# Side-chain replacements in a minibinder against an Agathobaculum DUF4406 protein

Target, the DUF4406 domain-containing protein from Agathobaculum: MKWIYICSPLRGDYEANTAAAIRYCREVAMQGDFPVAPHIYCPRFLDDTKLEERKRGMAIGAELLELCSEVHVYGDYISEGMQAEIRQAEALGIAVRYVRGGRA

Starting binder: DDDFDEFERIFKEAKSGPGEKPDEVLPALEELVQEILGKLFSLFESGDEDAEDEAKEYMELLIDALKAIRKAKAIKKKKQ

A model of the two together, with the target as the first chain:
């Protein structure tokens, strides 16, 4: 069982992006792997406007990424936050895969 | 909550050995992180407003488990 870091958009259309991220997590789970998606639940339970909580959420995400075997990148637009995650994965030698949900 | 108490007990057992054994500690902590993340995802999906307080407890335990993993990896690296 591999740990798969879900790298996907959140800001913009938050509700649609959250629903898509949940779907990506289910797809990974159905393949028998473990999805890791802190970007969809950490901001719900940590306040990004408070410096300490923002740092804590970023630290959680970075620590979890280090434990993952692969990063799967979803979406046509790659945000600054997603680019940072991709750069971290590359620096750590963690495979980065760009996923197009069933077609493109 | 029964699940949180169980997870906390597992964490305390994993980290409390006087001579940490990374080969035993790391798999236990990684499994614990998986369980915590599964619980956080479930609480996130529920949309239950009461889930926020429970999720904060699991978030704190997650942070402690991740720190313990980092320490165990550092010990393993020094012993090589």
């Amino acid at each position: 069982m591999k740990w798969i870091y879900i790298c996907s958009p959140l800001r913009g259309d938050y509700e649609a992006n959250t629903a898509a991220a949940i779907r990506y997590c289910r797809e990974v789970a159905m393949q028998g792997d473990f999805p890791v998606a802190p970007h969809i639940y950490c901001p719900r339970f940590l306040d990004d406007t408070k410096l300490e909580e923002r740092k804590r959420g970023m630290a959680i995400g970075a620590e979890l990424l280090e434990l993952c075997s692969e990063v799967h990148v979803y979406g046509d637009y790659i945000s600054e936050g997603m680019q940072a995650e991709i750069r971290q994965a590359e620096a750590l030698g963690i495979a980065v895969r760009y996923v197009r949900g069933g077609r493109a | 909550d029964d699940d949180f108490d169980e997870f906390e007990r597992i964490f305390k057992e994993a980290k409390s050995g006087p001579g940490e054994k990374p080969d035993e500690v790391l798999p236990a902590l990684e499994e614990l992180v998986q369980e915590i993340l599964g619980k956080l995802f479930s609480l996130f999906e529920s949309g239950d407003e009461d889930a926020e307080d429970e999720a904060k407890e699991y978030m704190e335990l997650l942070i402690d488990a991740l720190k313990a993993i980092r320490k165990a990896k550092a010990i393993k690296k020094k012993k090589q």

All structures and outcomes were computed rather than measured, with each change judged from the modelled interface.

## Binder positions facing target W3, I22 and R26

Round 1 introduced Q34→M + F41→Y into the starting binder, and predicted affinity was lower. M34, in helix 2, kept the contacts with target W3 and F34 and added M1. However, F41 had rested against target I22, C25 and I40, whereas Y41 only grazed I22, and the salt bridge from binder E45 to target R26 disappeared. The hydroxyl may have suited this nonpolar patch poorly. The starting design remained the incumbent.

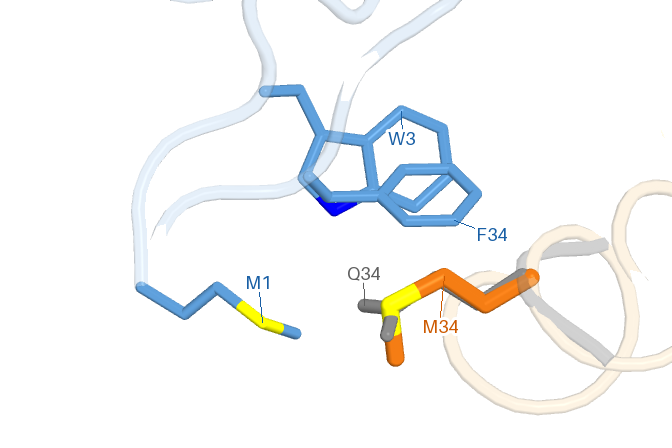
Q34→M beside target M1, W3 and F34, with the old side chain gray, the new one orange and target residues blue. In every panel, a dashed line is a polar contact in that particular model; a bond that most other predictions lack is treated as absent in the text.

In round 2, E45→M + L66→R gave a far lower predicted affinity and was discarded. The variant could not be placed reliably on the target. E45 had paired with target R26, while L66, in helix 3, had lain against target E63 and L64. Either the missing ion pair or a charge in leucine's place could have been responsible.

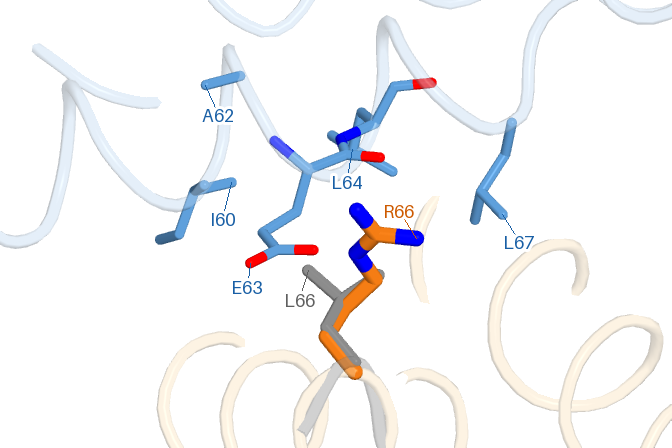
L66→R, overlaid on the incumbent's pose, with target I60, E63, L64 and L67.

Predicted affinity was essentially unchanged by E45→Q + I63→M in round 3, so the incumbent stood. Neutral Q45 gave up the bridge to target R26. M63, in helix 3, retained isoleucine's contact with target I60 but not with R56, and binder M59 gained target F45. The R26 bridge thus seemed dispensable, shifting suspicion for round 2 toward L66→R.

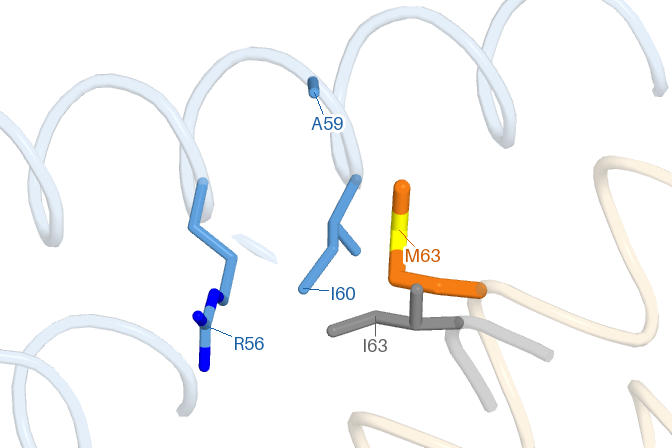
I63→M near target R56, A59 and I60.

Round 4 tested E30→M + F41→W, which left predicted affinity about level and was not adopted. In helix 2, E30 had only brushed target W3, whereas M30 settled against W3 and L67. W41 held target I22 and C25 but lost I40. A gain at one site may have offset a loss at the other.

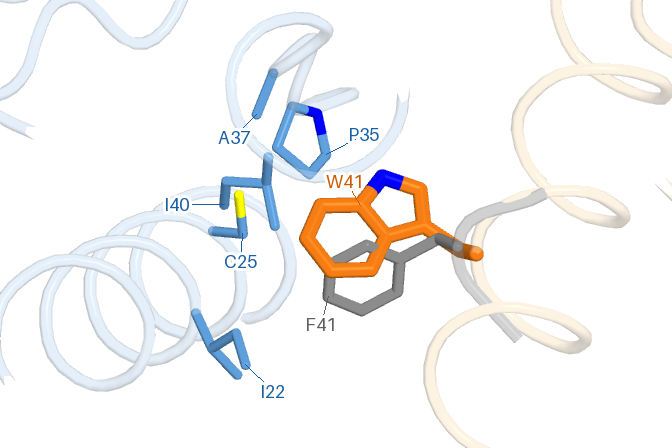
F41→W among target I22, C25, P35, A37 and I40.

## The central patch around target Y41 and F45, and its flanks

With G47→L + A55→F, round 5 had lower predicted affinity, and neither replacement was kept. Loop position 47 made no lasting contact before or after. In helix 3, A55 had touched target F45, and F55 reached Y41 and R44 as well. Binder M59 shifted from target C42 and L46 toward F45, and binder I63 lost target R56. The large ring may have displaced its neighbours, although removing a flexible loop glycine could also have mattered.

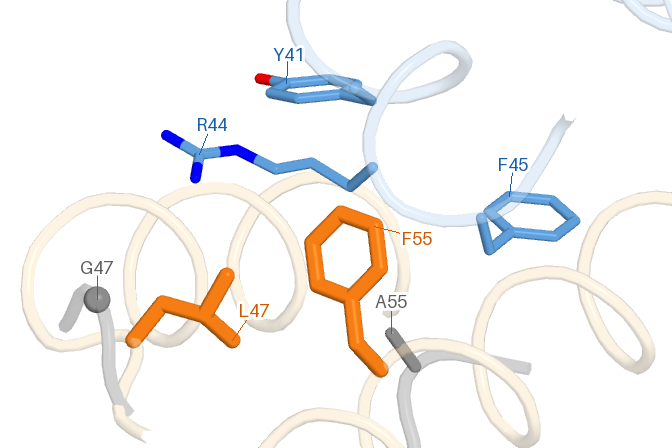
A55→F and G47→L, shown with target Y41, R44 and F45.

Round 6 combined L37→V + I63→E; predicted affinity was higher, and this became the incumbent. The shorter V37, in helix 2, kept target F34 and L64 while relinquishing V36 and Y41. E63 still lay against target I60 and turned a simple contact with R56 into a salt bridge. Glutamate plausibly suited this site by offering methylene groups to the isoleucine and a negative charge to the arginine, though the two replacements were not separated.

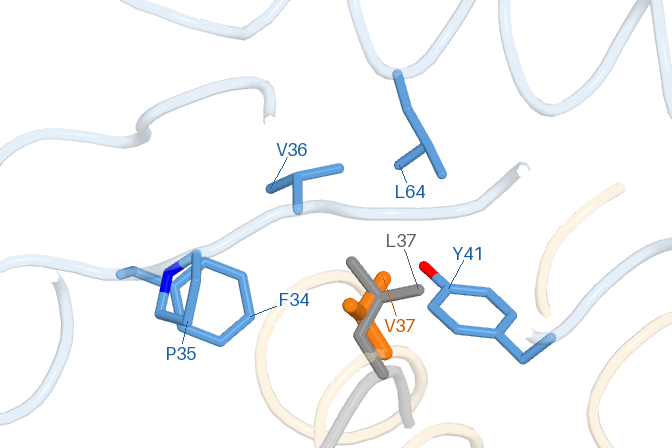
L37→V among target F34, P35, V36, Y41 and L64.

Q34→K + K78→A made no appreciable difference to predicted affinity in round 7 and was set aside. K34 added target M1 to glutamine's contacts with W3 and F34, much as methionine had. Position 78, late in helix 3, did not engage the target with either side chain.

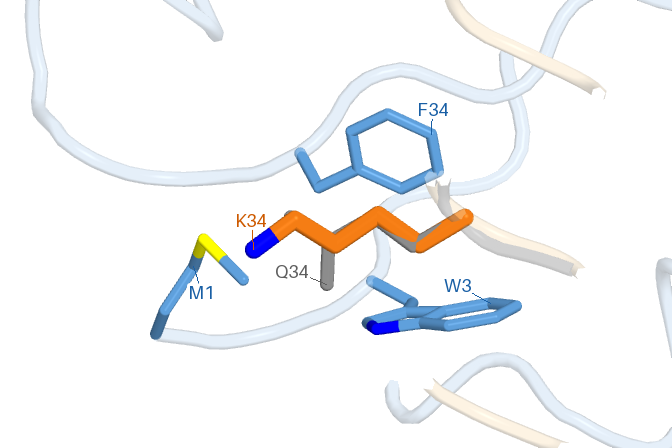
Q34→K next to target M1, W3 and F34.

In round 8, F41→Q + L66→K + R70→N left predicted affinity far lower, with no dependable binding geometry, and the incumbent was retained. F41 had covered target I22 and C25, L66 had met target I60, E63 and L64, and R70 had formed an ion pair with target E63. Making two hydrophobic residues polar while removing a charge probably disrupted both helices' contacts.

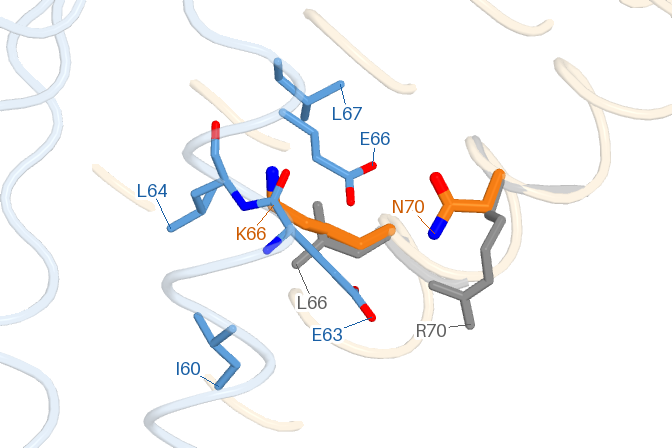
L66→K and R70→N, overlaid on the incumbent's pose, with target I60, E63, L64, E66 and L67.

Round 9 brought Q34→N + A55→G + E60→D, and predicted affinity stayed about the same. N34 preserved the contacts with target W3 and F34. G55 largely withdrew from target F45, which binder L43 now touched. D60, in helix 3, formed a salt bridge with target R56, which E60 had only skimmed. Binder V37 and F44 meanwhile lost target L64 and Y41, respectively, perhaps cancelling any benefit. Nothing was carried forward.

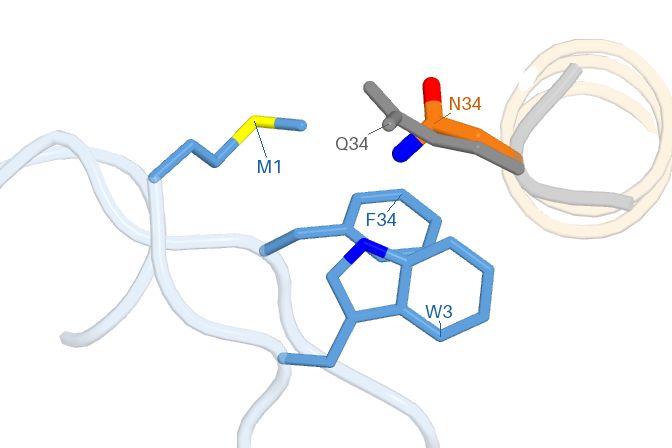
Q34→N alongside target M1, W3 and F34.

Higher predicted affinity followed P18→I + Q34→K + M59→I in round 10, and all three entered the incumbent. Position 18, in helix 1, stayed clear of the target, and K34 again added target M1. In helix 3, M59 had contacted target C42 and L46, whereas I59 met F45 and L46. Since K34 had shown little effect in round 7, the gain may have come from isoleucine's compact hydrophobic fit at 59 or indirectly from removing the proline.

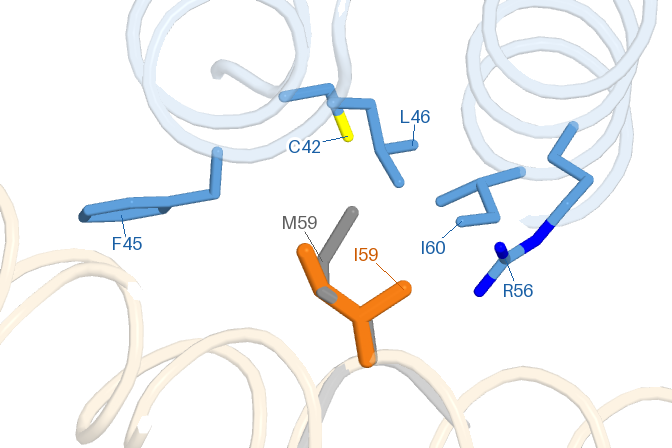
M59→I among target C42, F45, L46, R56 and I60.

## Helices 2 and 3 across target I40 and the I60–L67 stretch

Round 11 paired L40→G + F41→W, for which predicted affinity was far lower; the pair was dropped. L40 had leaned on target Y41, but G40 only brushed target F45. W41 kept target I22, I40 and Y41 and lost C25, while binder F44 parted from target T18, I22 and I40. Tryptophan had been tolerated in round 4, so glycine, which removes a hydrophobic side chain and destabilizes helices, was the likelier cause.

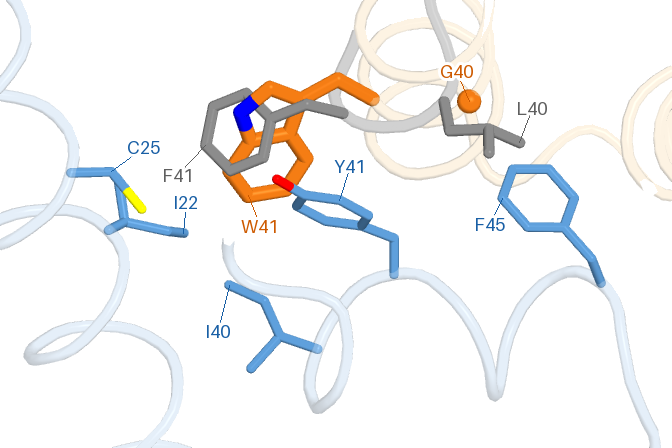
F41→W and L40→G, shown with target I22, C25, I40, Y41 and F45.

Predicted affinity was also far lower for E52→I + L66→H in round 12, leaving the incumbent in place. No credible complex emerged from which to read new contacts. E52, in helix 3, had been only marginally in touch with target F45, whereas L66 had sat against target E63 and L64. A polar imidazole in leucine's place was the more probable liability.

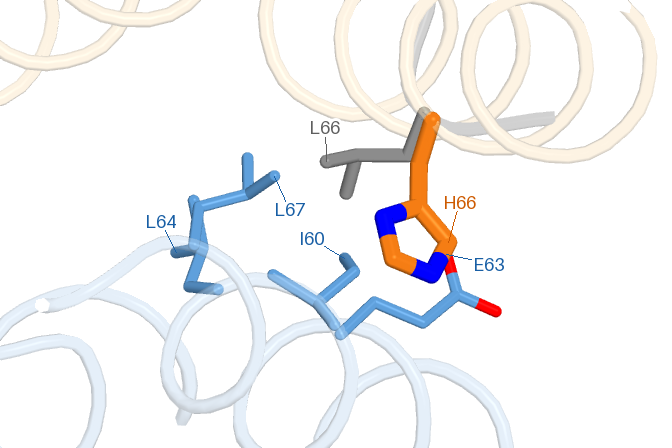
L66→H, overlaid on the incumbent's pose, with target I60, E63, L64 and L67.

In round 13, V37→L + F44→Y scarcely moved predicted affinity and was not retained. L37 added target Y41 to valine's contacts with F34 and L64. Y44, in helix 2, still met target T18, I40, Y41, R44 and F45, but lost I22 and a backbone hydrogen bond to R44. Binder F41 also lost target C25. The tolerance for leucine at 37 hinted that round 6 had owed more to I63→E.

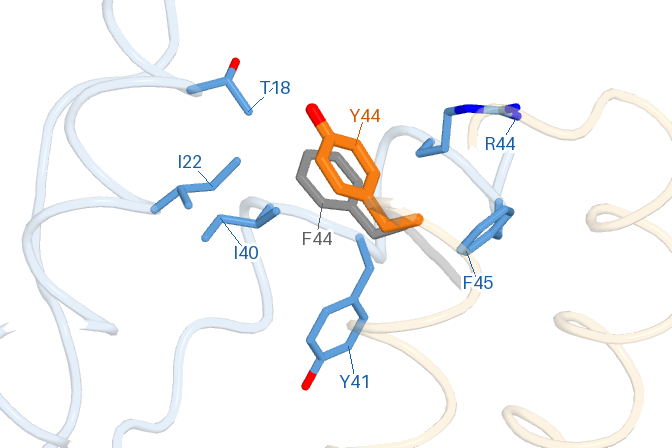
F44→Y among target T18, I22, I40, Y41, R44 and F45.

Round 14 made E63→Q + K73→Q, and the variant was rejected with far lower predicted affinity. Q63 still lay against target R56 and I60, but a neutral hydrogen bond replaced the salt bridge to R56. Position 73, in helix 3, only grazed target L67 in both designs, and binder F41 lost target I40. The result was consistent with the charge at 63 being valuable, although K73→Q may have contributed.

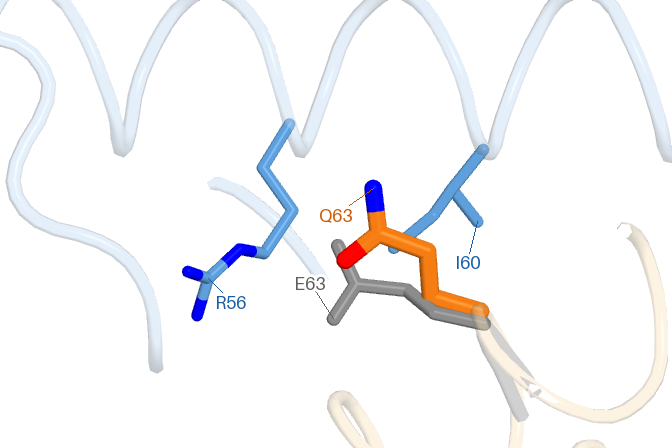
E63→Q beside target R56 and I60.

For F41→H + L66→H in round 15, predicted affinity was far below the incumbent's, and neither was kept. The binding arrangement became too uncertain to interpret. F41 had spanned target I22, C25, I40 and Y41, and L66 had contacted target E63 and L64. Histidine, though aromatic, was probably too polar to substitute at these largely hydrophobic sites.

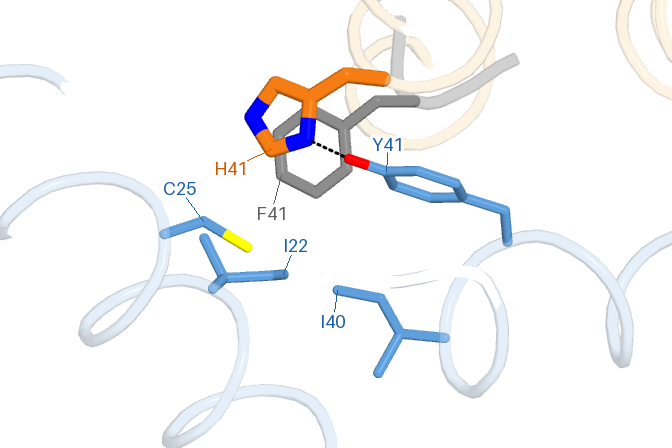
F41→H with target I22, C25, I40 and Y41.

## Binder positions facing target R44, F45 and L67

Round 16 introduced E30→I + L40→P + A55→K, gave far lower predicted affinity and was discarded. Again the binder had no reliable placement. E30 had lightly touched target W3 and L67, L40 had met target Y41, and A55 had met target F45. Proline could have kinked helix 2, and lysine could have crowded a site close to the like-charged target R44.

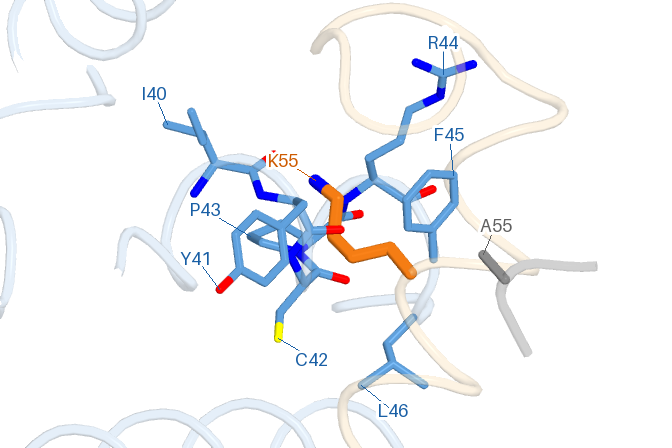
A55→K, overlaid on the incumbent's pose, with target I40, Y41, C42, R44, F45 and L46.

In round 17, F44→V + A55→G yielded higher predicted affinity and became the incumbent. V44 kept target I40, Y41 and R44 but gave up T18, I22, F45 and the backbone hydrogen bond, while G55 largely released target F45. Elsewhere, binder V37 gained target Y41, L40 gained target F45, and E45 came to rest against target R26. Smaller side chains may have let helix 2 seat better. G55 had brought no net gain in round 9's combination, so valine or the pairing may have been decisive.

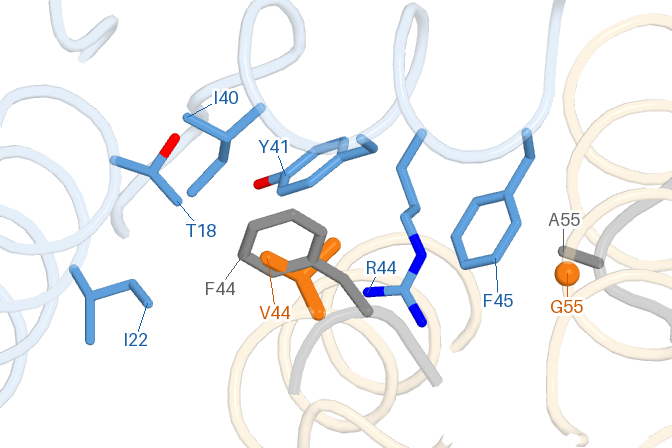
F44→V and A55→G, shown with target T18, I22, I40, Y41, R44 and F45.

Round 18 tested V33→P + A51→L + R70→I; predicted affinity was far lower, and the incumbent stood. P33 added target L67 to valine's contact with W3, and position 51 still only skimmed target F45. I70 touched target E63 but could not replace arginine's salt bridge to E66. Binder F41 lost target Y41, and binder I69 lost target L67. Both the missing ion pair and a proline within helix 2 were plausible causes.

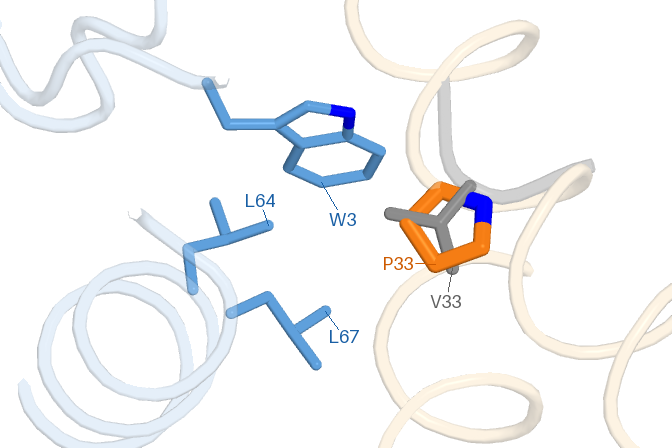
V33→P near target W3, L64 and L67.

## The complete interface

The best design was that of round 17, carrying P18→I + Q34→K + L37→V + F44→V + A55→G + M59→I + I63→E. Its predicted affinity was far higher than that of the starting binder, and its interface was modelled with confidence.

Final binder: DDDFDEFERIFKEAKSGIGEKPDEVLPALEELVKEIVGKLFSLVESGDEDAEDEGKEYIELLEDALKAIRKAKAIKKKKQ

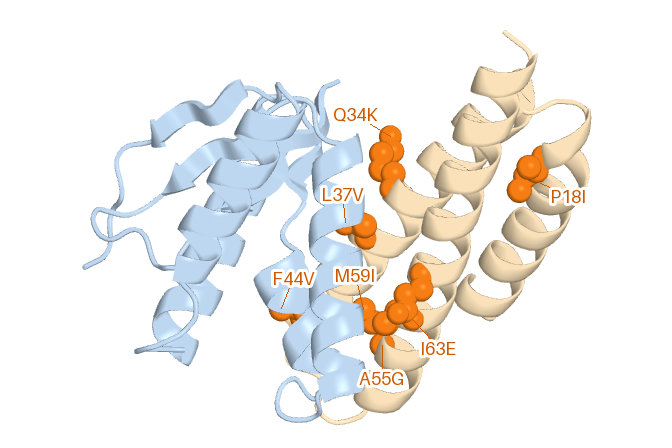
The final complex, with the target pale blue, the binder pale orange and side chains that differ from the start as orange spheres.

The predictions favored a hydrophobic face built from two helices. In binder helix 2, this meant V33 against target W3, valine or leucine at 37 against target F34 and L64, L40 against target Y41 and F45, and F41 against target I22, C25 and I40. In helix 3, it meant I59 beside target F45 and L46, L66 against target I60 and L64, and I69 against target L67. Compact residues at binder positions 44 and 55 were favored together, whereas position 34 accepted several polar side chains.

Charge appeared most useful at binder E63, opposite target R56, and possibly at binder R70, opposite target E66. The bridge from binder E45 to target R26 seemed less important.

The predictions disfavored combinations containing polar or charged residues at binder position 66, tyrosine, glutamine or histidine at 41, large side chains at 55, glycine at 40, or proline within helix 2. Because replacements were always made in groups, each of these preferences remained an inference.